# Reshaping a minibinder for an IrrE N-terminal-like domain

The target was an IrrE N-terminal-like domain-containing protein, possibly just one domain of it: MDEVIDWLLAYCKRHGIIVLTRAEWPSSYVSTALPDQRLILYNPNWQPSSERPFILAHEIGHIIDQDPPAYPCEYISVGEKYESTGNRTGIQLLLQYSQTQDWHFKTPENLMQTFGIPQTFRADAEWAFRHQLQLMK

The starting design was an 88-residue helical minibinder: MKKERTLEELLKEMKKNKKIMEEINKEFKKEAKKGNKKKMRKLQKKFLKYLKKFLDVYRENDELEDEFEKYKDFQLDVMEEMAEALKN

Co-folded model of the target and the binder:
Amino acid sequence: MDEVIDWLLAYCKRHGIIVLTRAEWPSSYVSTALPDQRLILYNPNWQPSSERPFILAHEIGHIIDQDPPAYPCEYISVGEKYESTGNRTGIQLLLQYSQTQDWHFKTPENLMQTFGIPQTFRADAEWAFRHQLQLMK
Amino acid sequence: MKKERTLEELLKEMKKNKKIMEEINKEFKKEAKKGNKKKMRKLQKKFLKYLKKFLDVYRENDELEDEFEKYKDFQLDVMEEMAEALKN
């Protein structure tokens, strides 16, 4: 998992996205993206730790998609996130990483387990998996 | 065509943006004591505008790493305090 995180951070550096690690944050604080600032506040203490690759990729997805920022009082909170588009873009980024490793996922479940994608985002993972298979055919 | 800026010019701009952000924070704290959430949200938005300008200077030349590290914790702490103050 650390190699995926390192790859994602290198991606951010190449694309002018600043990632600031908030090592003092409790495990309950949600990482967040500020798309106008091209800034990610990343919580390295998020639990479960297996979800961290997806969490970071999700935030990068918000920046790539230029999603409206969480309203000012919400972007540090454990509250609601703008979720509809960043998930798919984030998972597509993780699939890009997997191609650099010559990994081939046989099922959406395998993709989800590899990158810590929670079951609540299964539909997005299935969508990304099917579109990858379509291109590979 | 944008003219390439010297390291000295970038440092000046970084310090200028930081000073403006400090002034915004002072005014924010004043409005927070009054409970004026409308003005507080306006100041937070302005703070985030200058945060972007601060980050853009660093993006232009990452040899500014030492200066960026010197100020980033202040900027982040203020940003988080503003968000917490507006949460209630």

The site centered on hydrophobic strand residues of the target, I18, L20, L34 and L39, flanked by polar Q37 and positively charged R22. The binder's helix 2 covered the Q37 side, while helix 3 reached across toward R22.

All structures and binding outcomes here were computed, not measured. Each variant was built on and compared with the best design so far, called the template.

## Helix 3 and the neighboring helix 2

With L76I, the complex was predicted to form more readily. Leucine in helix 3 had rested against target L20 and R22; isoleucine kept both and reached L41, while binder D73 gained a salt bridge to R22. Isoleucine branches closer to the backbone, a shape that may fit this surface better. The variant became the template.

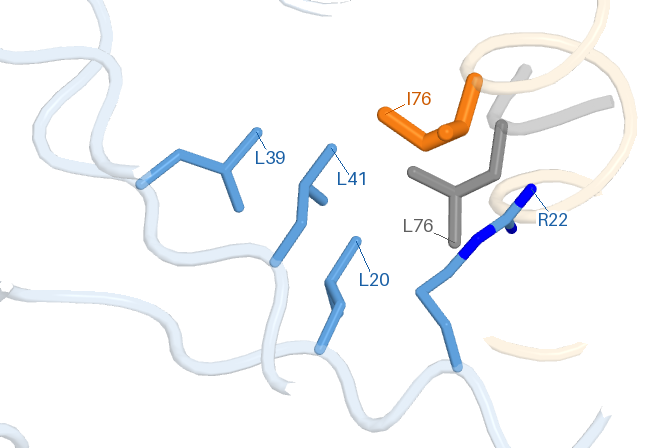
L76I beside target L20, R22, L39 and L41, with the old side chain gray, the new one orange and target residues blue. Here and below, any dashes link polar atoms that lie close in one sampled model; some don't hold up in repeat predictions, and the text doesn't count them.

The predicted outcome for K72F was a loss. Phenylalanine kept lysine's contact with target L20 and added L39, but binder F68, a turn earlier in helix 3, came off L20. The new ring may have crowded its neighbor.

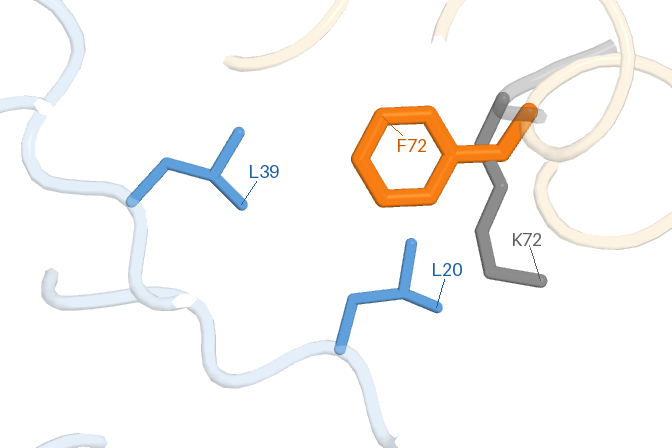
K72F with target L20 and L39.

Given M79I, the binder was expected to bind about as well as before. Both hydrophobic side chains lay against target L34. Binder E80 gained a hydrogen bond to target W25, but polar contacts elsewhere disappeared, and the change was not kept.

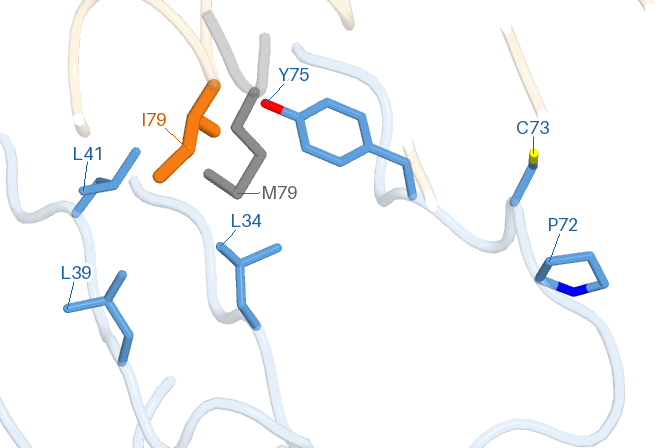
M79I among target L34, L39, L41, P72, C73 and Y75.

In helix 2, Q44M/R59P greatly weakened predicted binding. Binder Q44 had only grazed target Y71, whereas R59 had hydrogen-bonded to the backbone of target G16, Q37 and R38. The variant could not be placed reliably on the target. Proline cannot make those bonds and tends to break helices, making it the likelier, though unproven, cause.

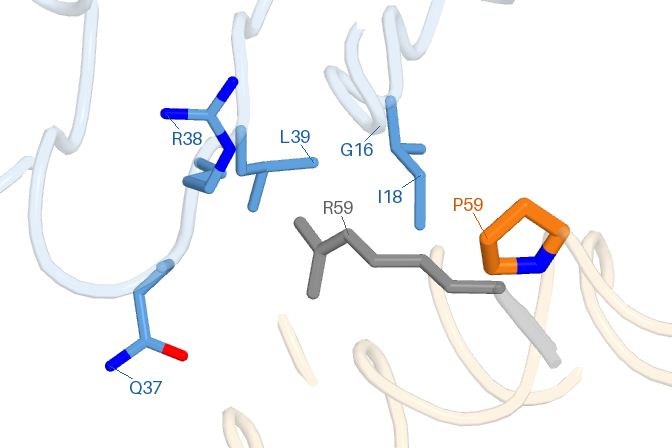
R59P laid onto the earlier design's pose, with target G16, I18, Q37, R38 and L39.

Back in helix 3, I76Y/D77T was modelled as a worse binder. Tyrosine touched target L20 and L39 but gave up R22 and L41, and threonine lost aspartate's salt bridge to R22. Either could have outweighed the benefit of removing a negative charge near target E24.

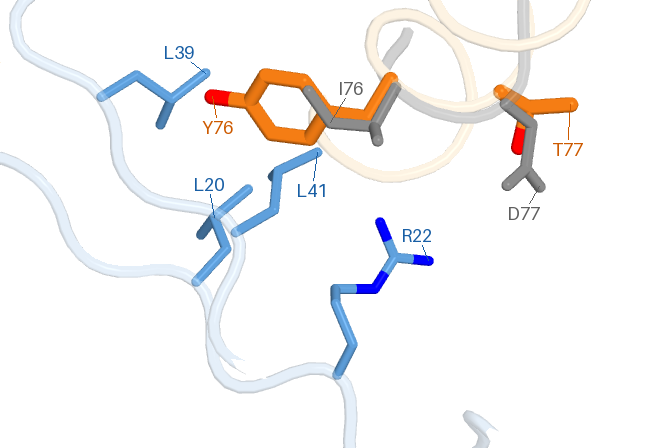
I76Y/D77T with target L20, R22, L39 and L41.

## Helix 1 and the hydrophobic strands

With K18I/M79I, the modelled complex formed far more readily, and this variant became the template. Binder position 18, in helix 1, had no steady target contact before or after, and position 79 still met target L34. The pose shifted, however: binder L48 and L55 settled against target Q37, K72 hydrogen-bonded to the backbone of target T21, and I76 left target L41. Since M79I alone had been neutral, K18I apparently mattered in this pairing, although its contacts do not explain how.

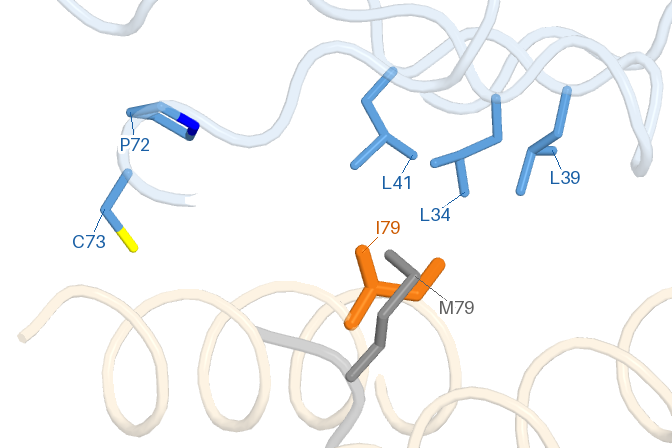
M79I with target L34, L39, L41, P72 and C73.

For I76L/I79M, the computed result was a large loss. These starting residues still met the target's strands, but position 76 traded target W25 for L41, and binder L48, L51 and L55 stopped packing against target Q37. K18I thus seemed to need one or both helix 3 isoleucines.

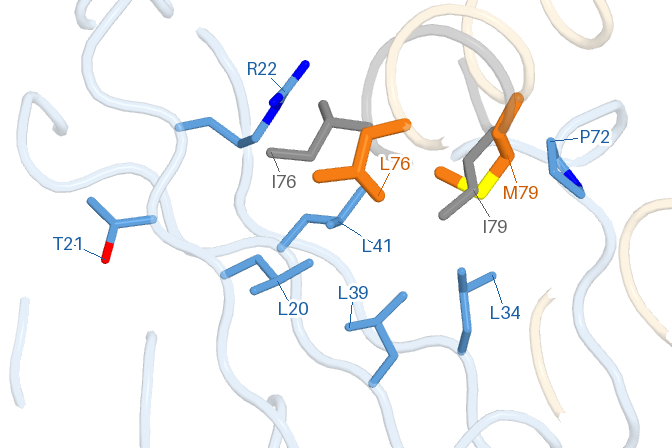
I76L/I79M amid target L20, T21, R22, L34, L39, L41 and P72.

A binder carrying L51T/F68Q was expected to bind far worse. Threonine in helix 2 still touched target Q37, but glutamine in helix 3 lost phenylalanine's contact with target L20. Both changes made hydrophobic positions more polar, which may have loosened the packing; their effects could not be separated.

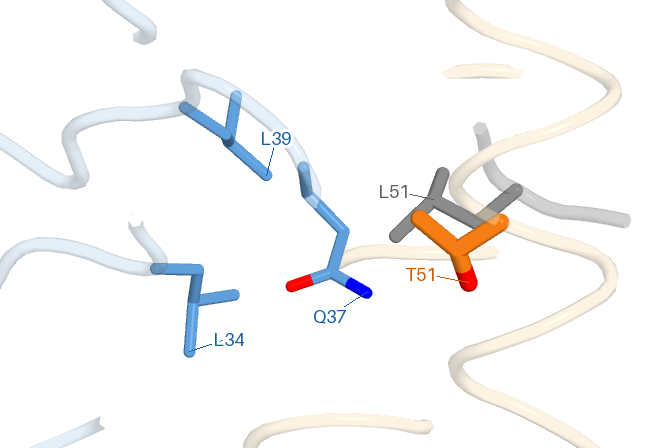
L51T with target L34, Q37 and L39.

## Around target L20 and R22

In helix 3, I76E sharply weakened computed binding. Glutamate still lay against target L20 and R22, and even formed a salt bridge with R22, but it lost W25 and sat near negatively charged E24. Repulsion and the cost of partly burying a charge probably outweighed the new pairing.

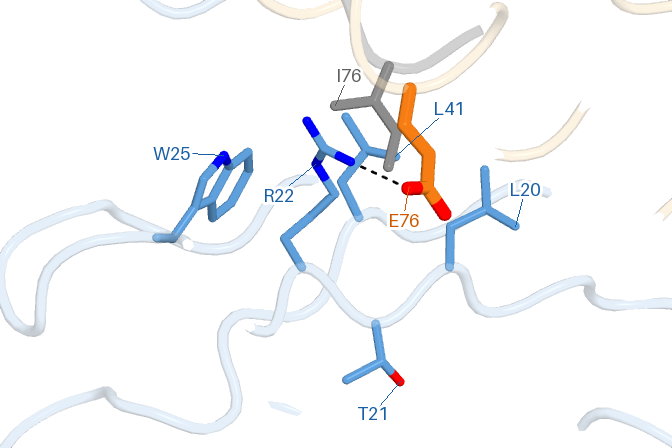
I76E beside target L20, T21, R22, W25 and L41.

Spanning helices 2 and 3, R41Y/K72M was predicted to be a much poorer binder. Position 41 made no lasting target contact with either side chain. Methionine preserved lysine's packing against target L20 but could not donate its hydrogen bond to the T21 backbone. Lysine's polar tip may therefore matter, though R41Y could have contributed.

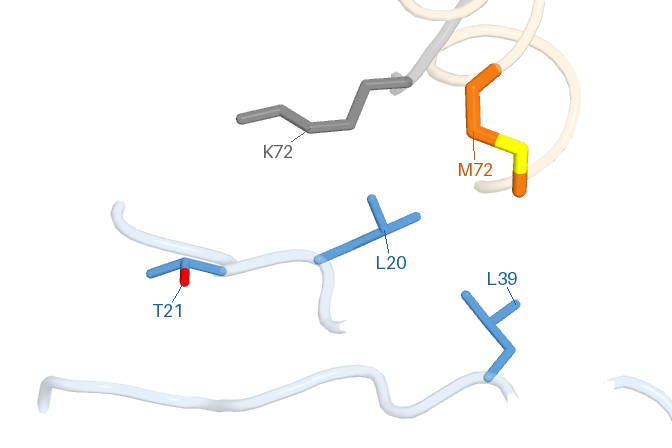
K72M with target L20, T21 and L39.

## The Q37 flank and the end of helix 3

With L48Y, the complex was predicted to form about as readily. The helix 2 side chain moved its packing from target Q37 to L34, while the backbone hydrogen bond to Q37 survived. This looked like an even trade, and the template kept leucine.

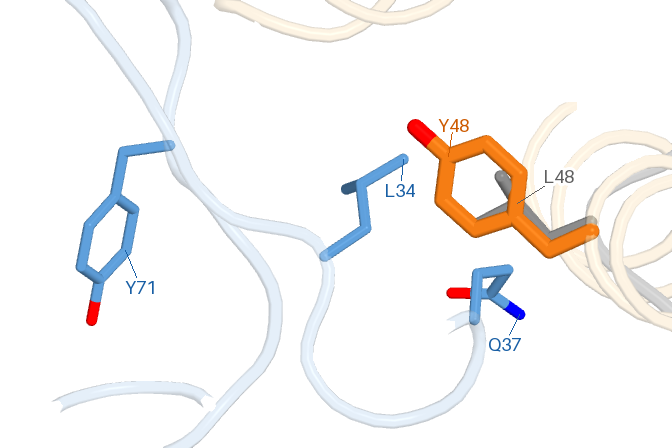
L48Y with target L34, Q37 and Y71.

The modelled outcome for L51M/K87Y was a heavy loss. Near the end of helix 3, tyrosine reached target Y71, where lysine had held no steady contact. Methionine, however, gave up leucine's contact with target Q37 and only brushed L39. The added contact at the edge apparently could not offset disturbances elsewhere.

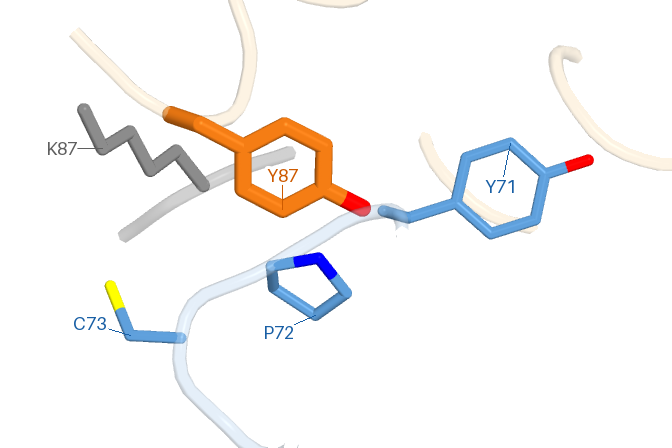
K87Y with target Y71, P72 and C73.

## Over target I18 and L20

Given Q75K/I76F, the binder was expected to bind much less well. Position 75 lost a marginal contact with target L20, while phenylalanine exchanged target R22 and W25 for L39. Tyrosine had made the same contacts, suggesting that rings fit poorly at binder position 76, although neither was tested alone.

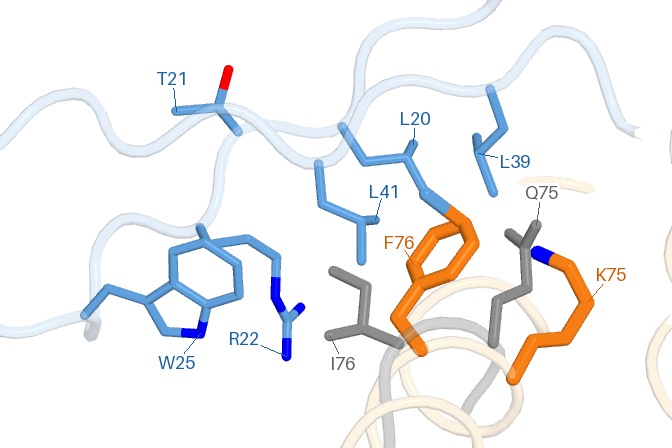
Q75K/I76F among target L20, T21, R22, W25, L39 and L41.

Earlier in helix 3, F68L left predicted binding roughly as it was. The smaller leucine lost target L20 and only skimmed target I18, so the ring's contact appeared dispensable, at least with a hydrophobic replacement. The template retained phenylalanine.

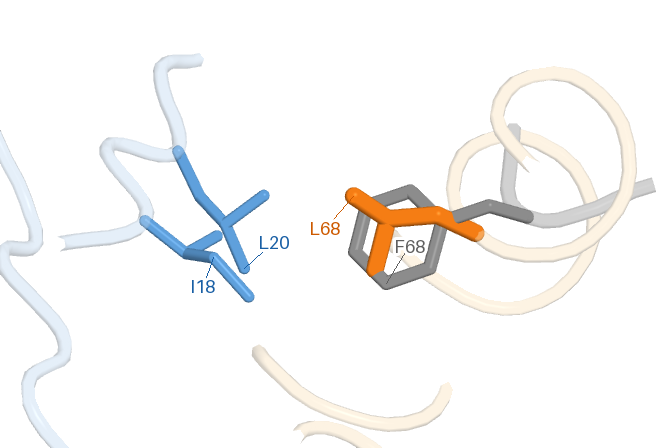
F68L with target I18 and L20.

Across both interface helices, L55I/D77L was computed to be a far worse binder. Isoleucine at 55 kept target I18 but lost Q37 and L39, and leucine at 77 removed the salt bridge to target R22. Binder K52 also came away from target D36 and Q37. Poorer packing and lost charge pairing were both plausible causes.

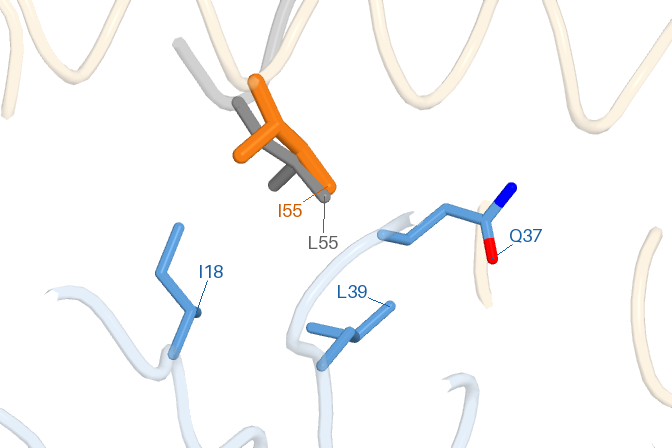
L55I with target I18, Q37 and L39.

## The edges of the interface

With A83E, the predicted complex formed far less readily. Neither residue at this late helix 3 position touched the target steadily, yet binder K72 and D73 lost hydrogen bonds to target T21 and R22, respectively. Local contacts do not explain this; the larger, charged side chain may have unsettled the helix.

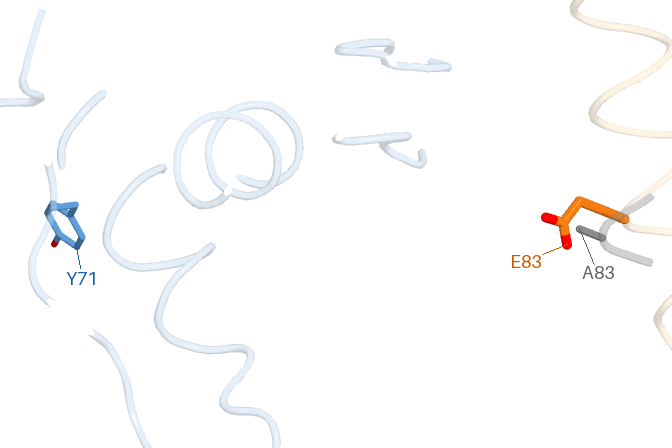
A83E with target Y71.

For L48Y/R59Q, the predicted result was a large loss. Tyrosine lay against target L34 and Q37 and had been neutral alone, which pointed to R59Q. The shorter glutamine kept the hydrogen bond to the backbone of target G16 but lost those to Q37 and R38, probably lacking arginine's reach and spread of donor groups.

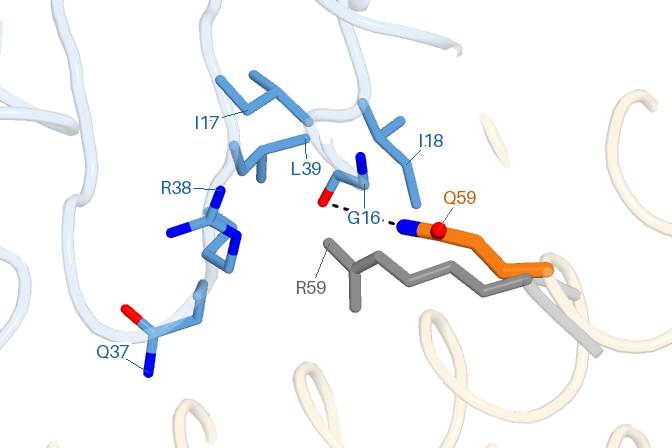
R59Q amid target G16, I17, I18, Q37, R38 and L39.

A binder with A83Y was expected to bind far worse. Tyrosine added only a faint contact with target C73 where alanine had none, and binder K72 and D73 lost the same hydrogen bonds as with glutamate. Similar results from such different side chains suggested that size was the problem.

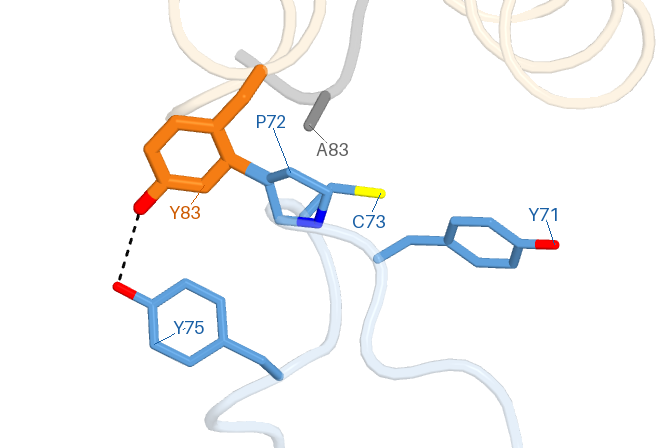
A83Y with target Y71, P72, C73 and Y75.

## The interface as a whole

The best design carried K18I/L76I/M79I and was predicted to bind far better than the start. Its sequence was: MKKERTLEELLKEMKKNIKIMEEINKEFKKEAKKGNKKKMRKLQKKFLKYLKKFLDVYRENDELEDEFEKYKDFQIDVIEEMAEALKN

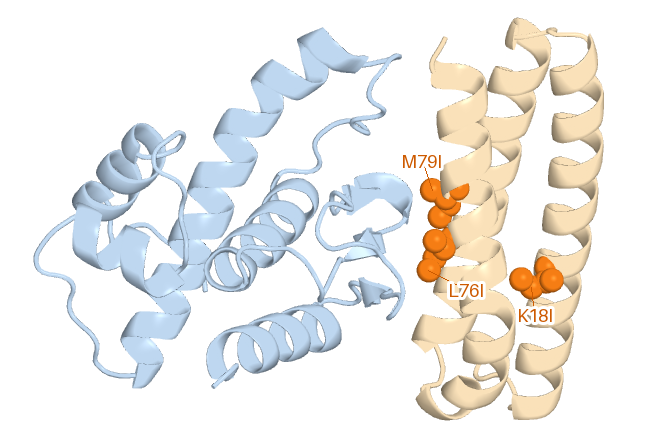
The final complex, with the target pale blue, the binder pale orange and the K18I/L76I/M79I side chains as orange spheres.

On binder helix 2, the predictions favored leucines at 48, 51 and 55 around target Q37, with K52 against target D36 and Y58 against target I18. Position 48 also accepted tyrosine. Arginine at 59 appeared especially valuable for hydrogen bonding to the target's backbone.

On helix 3, they favored isoleucine at 76 against target L20, R22 and W25, a hydrophobic residue at 79 against target L34, and phenylalanine or leucine at 68. Binder K72 combined packing with a hydrogen bond, while acidic D73, D77 and E80 paired with target R22. Away from direct contact, they favored a small alanine at 83 and, alongside the helix 3 isoleucines, isoleucine at binder position 18.

The predictions argued most directly against glutamate at 76, phenylalanine at 72, bulk at 83 and replacing R59. Paired changes also cautioned against rings at 76, removing the charge at 77 and altering L51 or L55. An extra contact was often a poor bargain when the existing fit around target Q37 and R22 suffered.